Mutating an antibody Fv against a DUF3572 domain-containing protein

The target is a DUF3572 domain-containing protein from Alphaproteobacteria.

Target sequence: MKAEQAETIALQAIAYIGANEYALNALMSQSGMGPDDLRENLTDPAFLAGIMDFLLADEGNLLAFCEEINCQPELIVSARRALPGAENLWDG

Starting Fv: VH: EVQLVQSGAEVKKPGSSVKVSCKASGYTFTKSSINWVRQAPGQGLEWMGEIIVEVLVSFYAQKFQGRVTITADKSTSTAYMELSSLRSEDTAVYYCARRPQKKKDRYAMDYWGQGTTVTVSS VL: DIQMTQSPSSLSASVGDRVTITCRISENIGNRFAWYQQKPGKAPKLLIYAADKLADGVPSRFSGSGSGTDFTLTISSLQPEDFATYYCQHTYGDQYTFGQGTKLEIK

Predicted structure:
């Protein structure tokens, strides 16, 4: 997957999370994220990687997002690999 | 040319709601936020909230939390502000304003709509 | 709550004068600060962002200074078209806050 496609999927994930008050509150509380992160960091691939990590860590959110954009979870894993810091995800 | 064009003046009764639109043109709408700022007659500027258009996430001033809803439609490049449970003190000019996304330290509104007068009277 | 006090609330000056307007903020907000000009019946116009950066198309007689808690807008040589109300604005946390305004009248 190309980086641009992975970034687009991450932005879609943020929009999904933001439309769901429970998910948005969970993201902000678990990551320490505030509104300024969304104001400043939407073009930062490392920030977007963190959003994908949040999504991948919660099967409920992951499956619901995949249903929303009509994709398989494997696409989300592929997107994460195309973003910074993916080396730690491939133990094995 | 960047432009923000707002919907026309509204006269409302107390207890009702108003929805003001803000149509953007001349730039990539998704690469910005739209802020809403009001100004009561003879008074200063008051920030109401912001929508980050690319992800459709909204933030609100504490004073308006629970009464204001800010949304956007990417396909029409239009932002909306809806204020509910109107009172006479909500009589004001309501502005939309763009904040560009491109600079980290630019927490400022560089282009403004013409304003929409909302009058709340019995 | 972060409080912001803009001063003076009004002032009169002559064409050619140097004018300063100040805002004091109750907490250190770094450079998350802007100045706006508003003429009667018009929307506000951005003058200064990031405390000291001149917005596009704004005449160089306008300048901003300060950081932390004390911020100043300066007009180095007042022109007739500078008759307006001026607002400071800061961002801290998730909130934007405007000062109460300074009405500048030309003698």
């Amino acid at each position: 997957m190309k980086a641009e496609q992975a970034e687009t999927i991450a932005l879609q994930a943020i929009a999904y999370i933001g439309a769901n008050e429970y998910a948005l509150n969970a993201l902000m509380s678990q990551s320490g994220m505030g509104p300024d992160d969304l104001r400043e960091n939407l073009t930062d691939p490392a920030f977007l990687a963190g959003i994908m990590d949040f999504l991948l860590a919660d099967e409920g959110n992951l499956l619901a997002f995949c249903e929303e954009i009509n994709c398989q979870p494997e696409l989300i894993v592929s997107a994460r690999r195309a973003l910074p810091g993916a080396e730690n995800l491939w133990d094995g | 040319e960047v432009q923000l064009v707002q919907s026309g003046a509204e006269v409302k009764k107390p207890g009702s709601s108003v929805k003001v639109s803000c149509k953007a043109s001349g730039y990539t709408f998704t690469k910005s936020s739209i802020n809403w700022v009001r100004q009561a007659p003879g008074q200063g500027l008051e920030w109401m909230g912001e929508i980050i258009v690319e992800v459709l996430v909204s933030f609100y001033a504490q004073k308006f939390q629970g009464r204001v809803t800010i949304t956007a439609d990417k396909s029409t490049s239009t932002a909306y502000m809806e204020l509910s449970s109107l009172r006479s003190e909500d009589t004001a000019v309501y502005y939309c304003a763009r904040r560009p996304q491109k600079k980290k330290d630019r927490y400022a509104m560089d282009y403004w709509g013409q304003g929409t007068t909302v009058t709340v009277s019995s | 709550d972060i409080q912001m006090t803009q001063s003076p609330s009004s002032l009169s000056a002559s064409v050619g004068d140097r004018v300063t307007i100040t805002c004091r903020i109750s907490e250190n907000i770094g450079n998350r600060f802007a100045w706006y000009q508003q003429k009667p019946g018009k929307a506000p116009k951005l003058l200064i962002y990031a405390a000291d950066k001149l917005a596009d198309g704004v005449p160089s007689r306008f300048s901003g200074s300060g950081s932390g808690t004390d911020f100043t807008l300066t007009i180095s040589s007042l022109q007739p078209e500078d008759f307006a109300t001026y607002y400071c604005q800061h961002t801290y946390g998730d909130q934007y806050t405007f000062g109460q305004g300074t009405k500048l009248e030309i003698k």

Numbering is sequential along each chain; H: marks the heavy chain, L: the light chain, and target residues have no prefix. All structures and outcomes here are computed rather than measured, and real binding may differ.

Variant 1. The mutations are H:Y107->F/L:T91->V. In CDR-H3, H:Y107 rests against D36 and E40 and hydrogen bonds to E40, while L:T91 in CDR-L3 only grazes R39. The pair is predicted to destabilize the complex strongly. Phenylalanine keeps only the packing on E40, and valine still grazes R39. Removing hydroxyls near these charged residues may be costly, though neither mutation is tested alone.

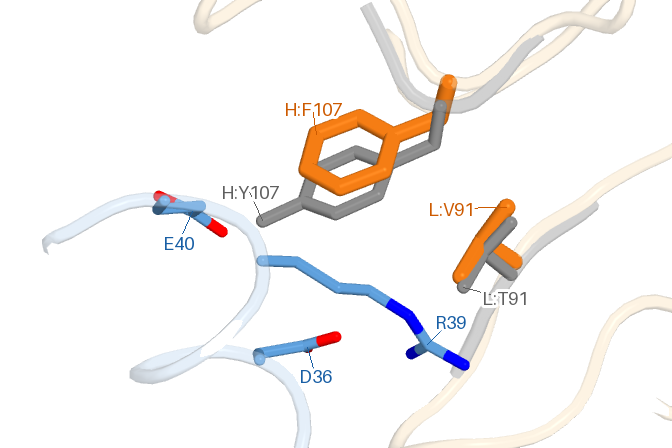
H:Y107->F/L:T91->V near D36, R39 and E40, with old side chains in gray, new ones in orange and target residues in blue. Only one of the repeated predictions is pictured each time, with dashes for its possible hydrogen bonds; the text goes by what most predictions agree on, which may be fewer bonds.

Variant 2. Again from the starting design, H:Y107->H/L:Y96->R replaces the tyrosine bonded to E40 and a CDR-L3 tyrosine that lies against R39. Computed binding is about unchanged, and the starting design stays. Histidine preserves both packing and hydrogen bonding with E40. L:R96 forms a salt bridge with D36 but sits close to the positive R39, so attraction and repulsion may cancel.

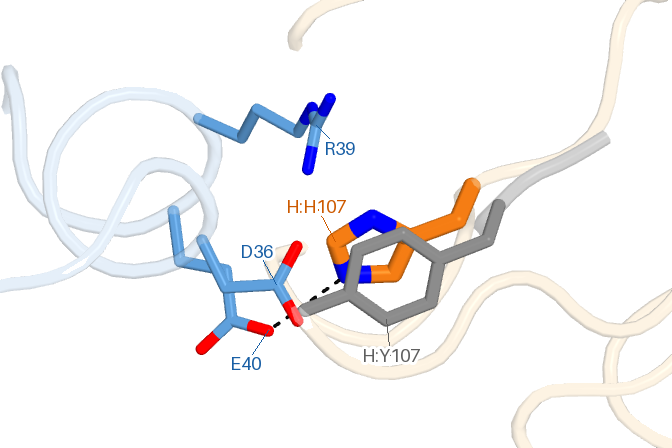
H:Y107->H with D36, R39 and E40.

Variant 3. H:F59->D/H:Y107->N removes two aromatic rings: H:F59 of CDR-H2, which covers M28, P35 and L38, and the tyrosine over D36 and E40. Computed binding goes down sharply. The Fv docks differently, with H:D59 against V77 and salt-bridged to R81, and H:N107 touching P84 and bonding to the L83 backbone. A charged aspartate probably cannot replace a ring on the original hydrophobic patch.

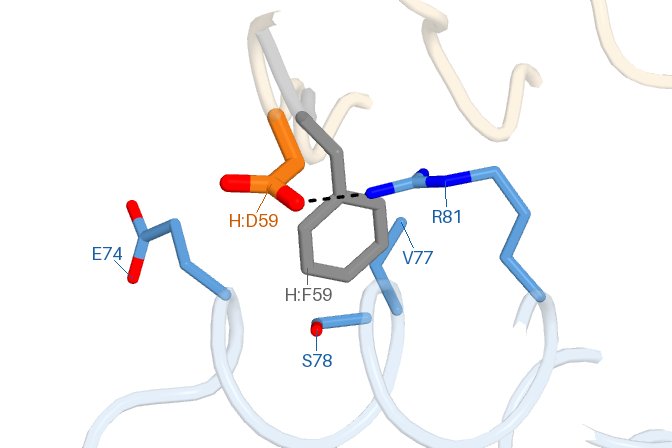
H:F59->D near E74, V77, S78 and R81, with the old binder laid onto the new pose.

Variant 4. H:F59->L/H:Y107->D changes the same two rings, one on the M28 patch and one on D36 and E40. This is predicted to be deleterious, so the starting design remains. Leucine reaches only P35, giving up M28 and L38, and aspartate puts a negative charge beside E40. Reduced hydrophobic coverage and charge repulsion could both contribute.

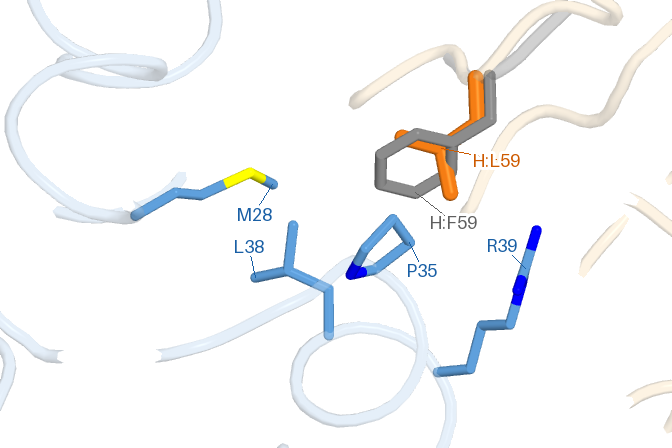
H:F59->L with M28, P35, L38 and R39.

Variant 5. In H:S33->I/H:V57->I, the CDR-H1 serine has no persistent target contact, and the CDR-H2 valine touches L38. Computed binding goes up, making this the best design so far. H:I33 now leans on R39, H:I57 meets G18 instead of L38, and H:R99 gains a salt bridge with E40. The larger side chains plausibly fill spare room, since arginine offers an aliphatic stem to pack against and glycine leaves a helix surface open.

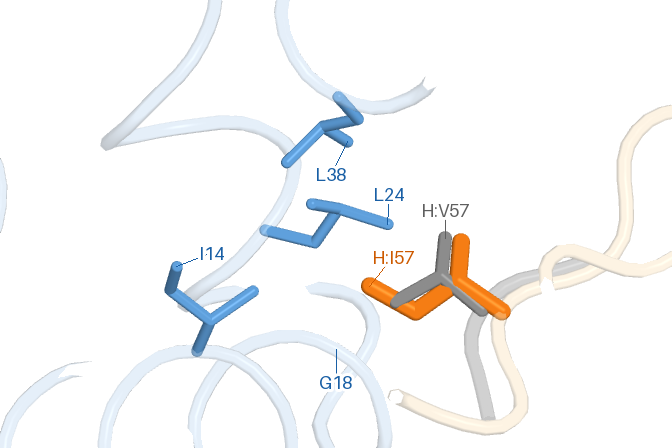
H:V57->I with I14, G18, L24 and L38.

Variant 6. H:I33->T/H:E54->L alters the new isoleucine on R39 and a CDR-H2 glutamate that touches L11. The prediction is a strongly destabilized complex. Threonine loses R39, and H:Y107 comes off E40. Meanwhile, H:L54 touches L11 and L42, H:Q101 bonds to the R39 backbone, and H:R106 pairs with E40. These gains evidently do not compensate; the damage could come from lost packing, the missing glutamate, or both.

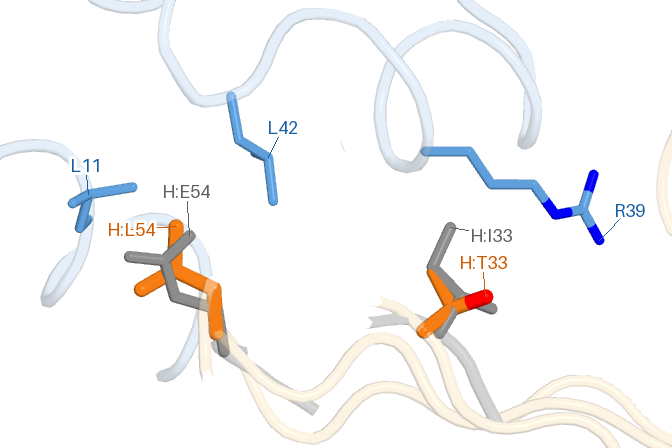
H:I33->T/H:E54->L with L11, R39 and L42.

Variant 7. H:I52->E acts alone on a CDR-H2 residue that packs against L38 and R39. It is predicted to be highly deleterious, and no reliable binding pose emerges. Although a glutamate near R39 might look attractive, this position also faces L38. Burying a charge against that leucine likely costs more than a salt bridge could repay.

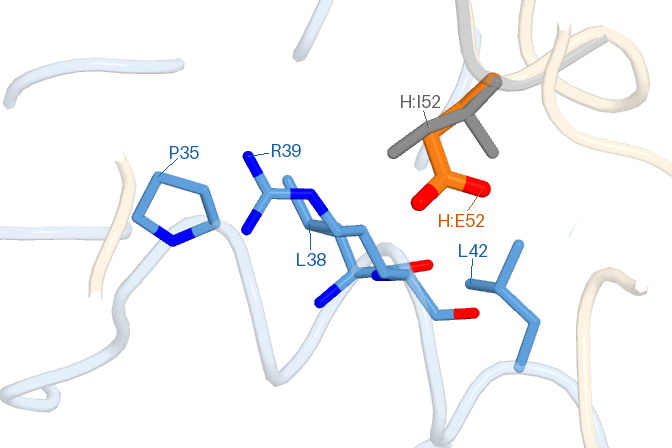
H:I52->E with P35, L38, R39 and L42, the variant laid onto the earlier design's pose.

Variant 8. Both mutations in H:R99->S/H:K103->R lie in CDR-H3. H:R99 packs against R39 despite their like charges and forms a salt bridge with E40; H:K103 only brushes E40, N41 and D44. Computed binding goes down steeply. Serine holds no lasting contact, H:R103 merely brushes E40, and H:I57 picks up L38. Losing H:R99 is the likelier cause, suggesting that its contacts outweigh the repulsion from R39.

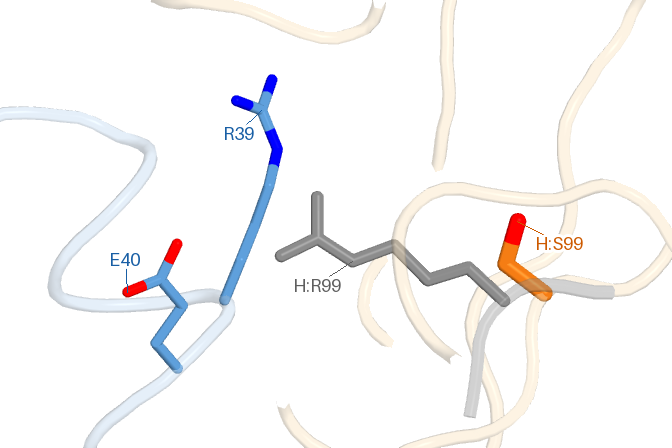
H:R99->S with R39 and E40.

Variant 9. H:E50->Q/L:T91->Q changes the CDR-H2 glutamate that packs against R39 and forms a salt bridge with it, along with a threonine now at the fringe of D36. A large destabilization is predicted, and the Fv has no dependable pose. Glutamine keeps the shape of glutamate without its charge, which points to the lost salt bridge, although the bulkier L:Q91 may also interfere.

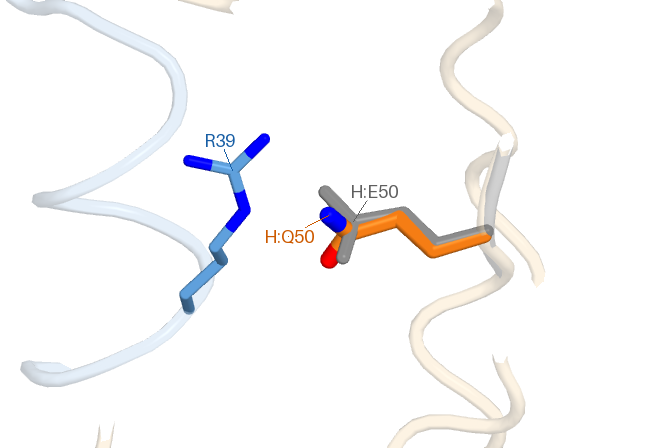
H:E50->Q with R39, the variant laid onto the earlier design's pose.

Variant 10. H:Q101->P replaces a CDR-H3 residue in only glancing contact with R39 and L42. Computed binding goes down, and variant 5 remains the best design so far. Proline makes no steady contact, and H:Y107 loses its packing on E40. Because proline restricts the backbone, it may reshape the loop and displace residues further along.

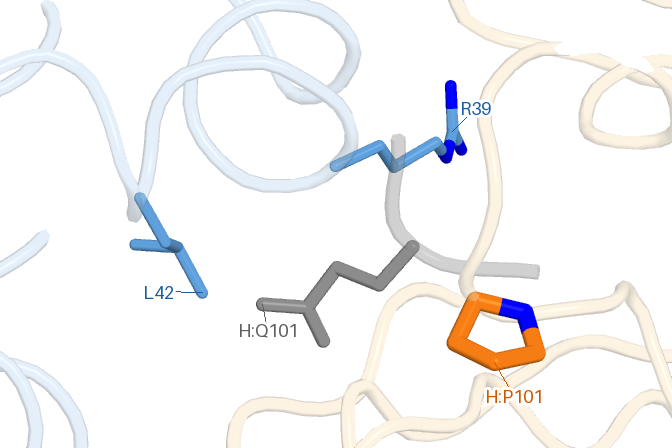
H:Q101->P with R39 and L42.

Variant 11. H:K102->R/L:T91->S involves two marginal contacts, the CDR-H3 lysine with E40 and the threonine with D36. The pair is predicted to stabilize the complex and becomes the best design so far. H:R102 settles against T43 in a target loop, L:S91 stays marginal, and H:Q101 gains hydrogen bonds to the backbone of L38 and R39. CDR-H3 may be better seated, but either mutation could be responsible.

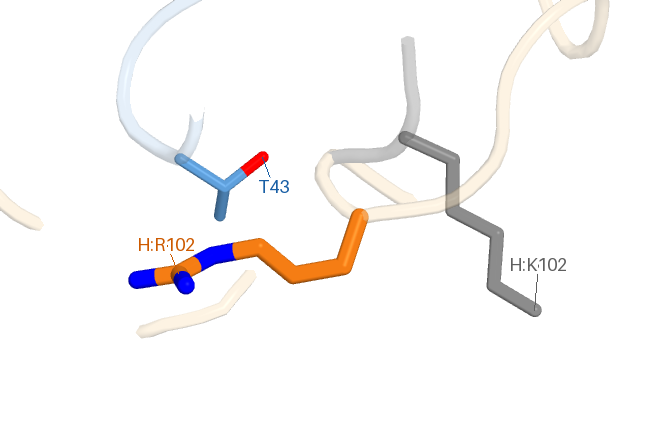
H:K102->R with T43.

Variant 12. H:R102->I/L:Y96->F changes the arginine on T43 and the tyrosine on R39. The combination is predicted to be severely deleterious. Isoleucine has no stable contact, and phenylalanine hardly reaches R39. Although H:Y107 gains a hydrogen bond to E40, H:E50 and H:R99 stop packing on R39, and H:F59 leaves L38. This broad loosening around R39 may matter more than losing T43.

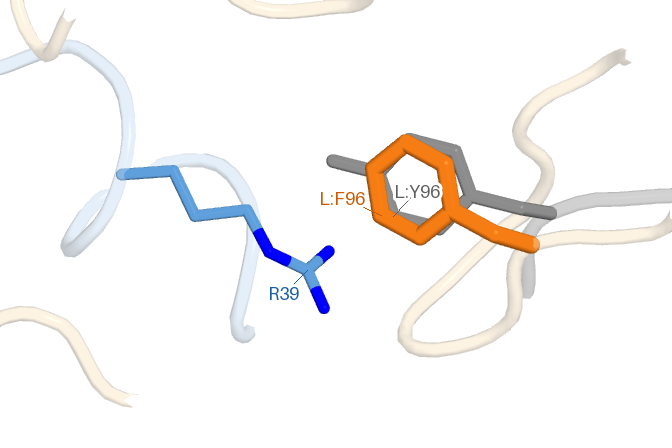
L:Y96->F with R39.

Variant 13. H:I52->F/H:Y107->N swaps the isoleucine on L38 and R39 and the tyrosine on E40. Computed binding goes down a long way, with no trustworthy pose. Phenylalanine may be too bulky for the space isoleucine fills, and asparagine may be too small to cover E40. Their separate effects are unknown.

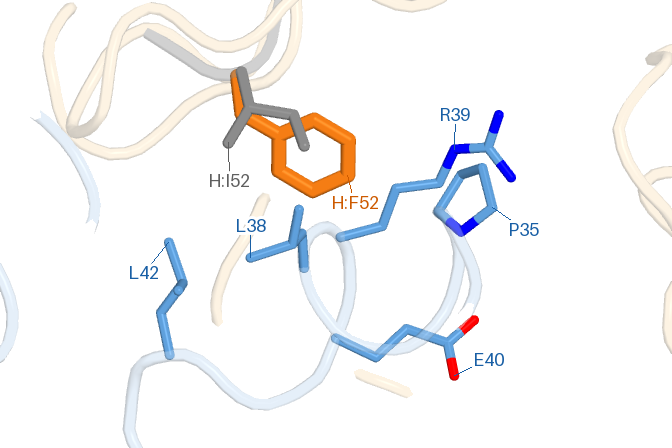
H:I52->F with P35, L38, R39, E40 and L42, the variant laid onto the earlier design's pose.

Variant 14. H:E50->Q/H:V55->I changes the salt-bridge partner of R39 and a CDR-H2 valine nestled among I14, A15 and L42. This is predicted to destabilize the complex greatly, again leaving no credible pose. Sharing H:E50->Q with variant 9 strengthens the case that the negative charge matters. Whether isoleucine alone would fit at H:55 remains open.

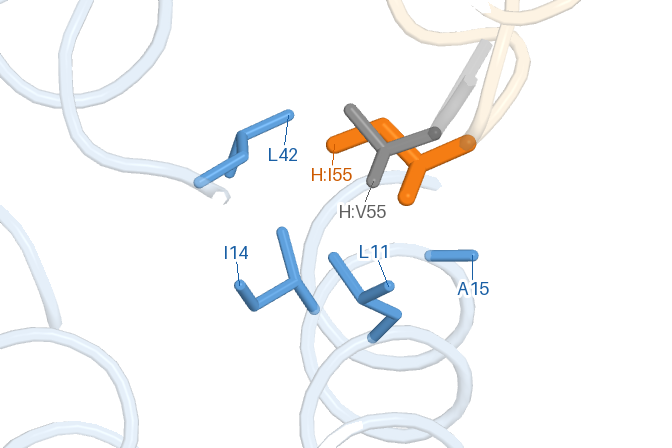
H:V55->I with L11, I14, A15 and L42, the variant laid onto the earlier design's pose.

Variant 15. H:E54->L/H:R99->L puts leucines in place of the glutamate on L11 and the arginine that meets R39 and E40. Computed binding goes down heavily. H:L54 again touches L11 and L42, but H:L99 makes no lasting contact. The pose shifts, removing the packing of H:E50 on R39, H:F59 on M28 and H:R102 on T43. As in variant 8, losing the bridge to E40 is a plausible cause, though H:L54 may share the blame.

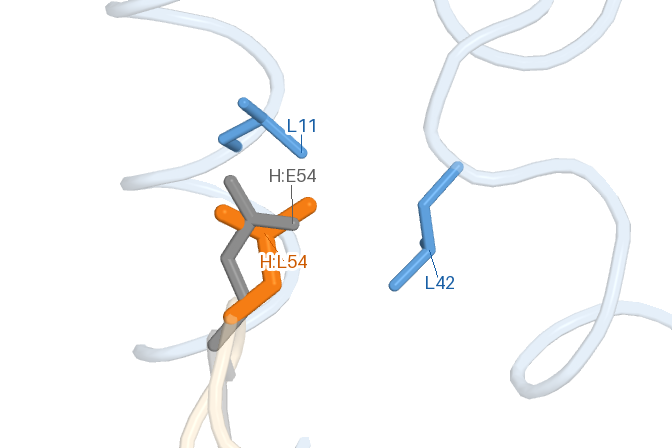
H:E54->L with L11 and L42.

Variant 16. H:E50->D shortens the acid that packs against R39 and pairs with its charge. The mutation is predicted to be beneficial, and this is now the best design so far. The salt bridge survives, while H:D50, H:R99 and L:Y96 no longer pack on R39, and H:Q101 loses its bond to the L38 backbone. L:D94 in CDR-L3 gains backbone-mediated hydrogen bonds with D36, despite their like charges. The shorter acid may let that loop settle closer.

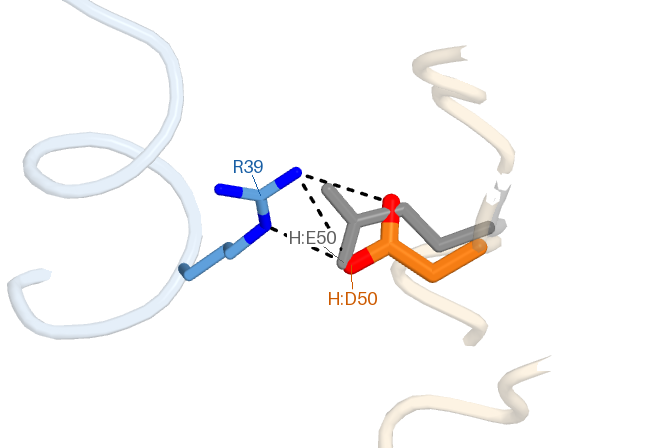
H:E50->D with R39.

Variant 17. H:F59->Y/H:R99->K makes conservative changes to the ring on M28, P35 and L38 and the arginine paired with E40. The complex is predicted to be destabilized, so variant 16 stays. Tyrosine trades L38 for R39, and lysine fails to hold E40. H:Q101 gains L42 and L:Y96 regains R39, but the hydrogen bonds from H:Q101 to R39 and L:D94 to D36 disappear. Positive charge alone may be insufficient at H:99, or the added hydroxyl may disturb the ring's fit.

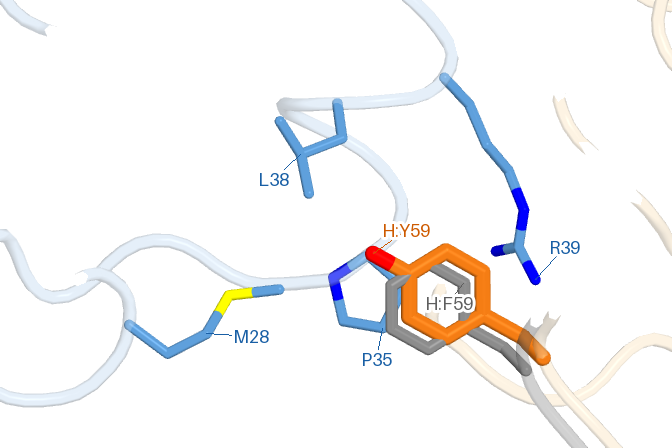
H:F59->Y with M28, P35, L38 and R39.

Variant 18. H:R102->G/H:Y107->L replaces the arginine on T43 and the tyrosine on E40. The change is predicted to be neutral and is not carried forward. Leucine still packs on E40, glycine only skims it, and H:Q101 exchanges its bond to the R39 backbone for contact with L42. In this setting, neither the T43 contact nor an aromatic ring at H:107 appears essential.

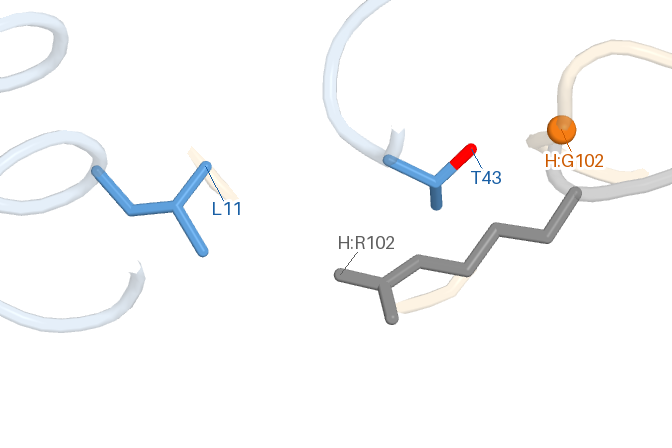
H:R102->G with L11 and T43.

The best design overall is variant 16, carrying H:S33->I/H:V57->I/H:K102->R/L:T91->S/H:E50->D. Its computed binding is far above that of the starting design, and its interface is predicted with confidence.

Final Fv: VH: EVQLVQSGAEVKKPGSSVKVSCKASGYTFTKSIINWVRQAPGQGLEWMGDIIVEVLISFYAQKFQGRVTITADKSTSTAYMELSSLRSEDTAVYYCARRPQRKKDRYAMDYWGQGTTVTVSS VL: DIQMTQSPSSLSASVGDRVTITCRISENIGNRFAWYQQKPGKAPKLLIYAADKLADGVPSRFSGSGSGTDFTLTISSLQPEDFATYYCQHSYGDQYTFGQGTKLEIK

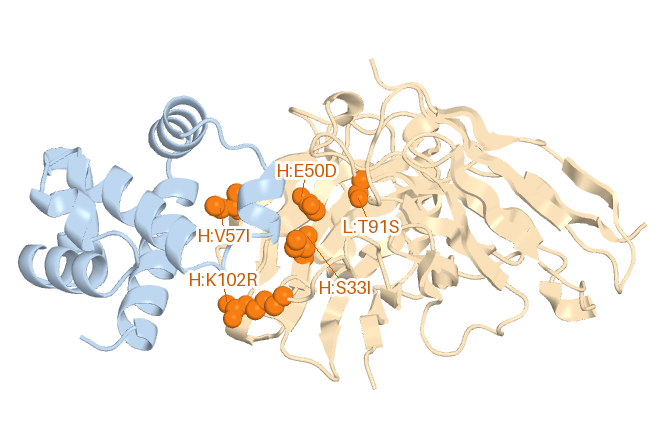
The whole final complex, with the target in pale blue, the binder in pale orange and side chains that differ from the start as orange spheres.

The predictions favor a binder organized around the helical residues P35, D36, L38, R39 and E40. R39 wants an acid at H:50, with aspartate preferred over glutamate, and aliphatic packing from H:I33 and H:I52. The target's acids are met by arginines: H:R99 pairs with E40, and L:R32 of CDR-L1 with both D36 and E40. L:D94 and H:Q101 add hydrogen bonds involving the backbone.

On the neighboring nonpolar surface, the predictions favor close-fitting hydrophobic side chains from CDR-H2: H:I52 on L38, H:V55 among I14, A15 and L42, H:I57 over G18, and H:F59 across M28, P35 and L38. There is more apparent freedom at H:102 and at H:107, where histidine and leucine both maintain packing on E40 in neutral variants.

The clearest changes to avoid are a charge at H:52 and a proline at H:101, each predicted to be deleterious on its own. Evidence from paired mutations also argues against neutralizing H:50, replacing H:R99 or H:F59, and placing leucine at H:54 or a small polar residue at H:107.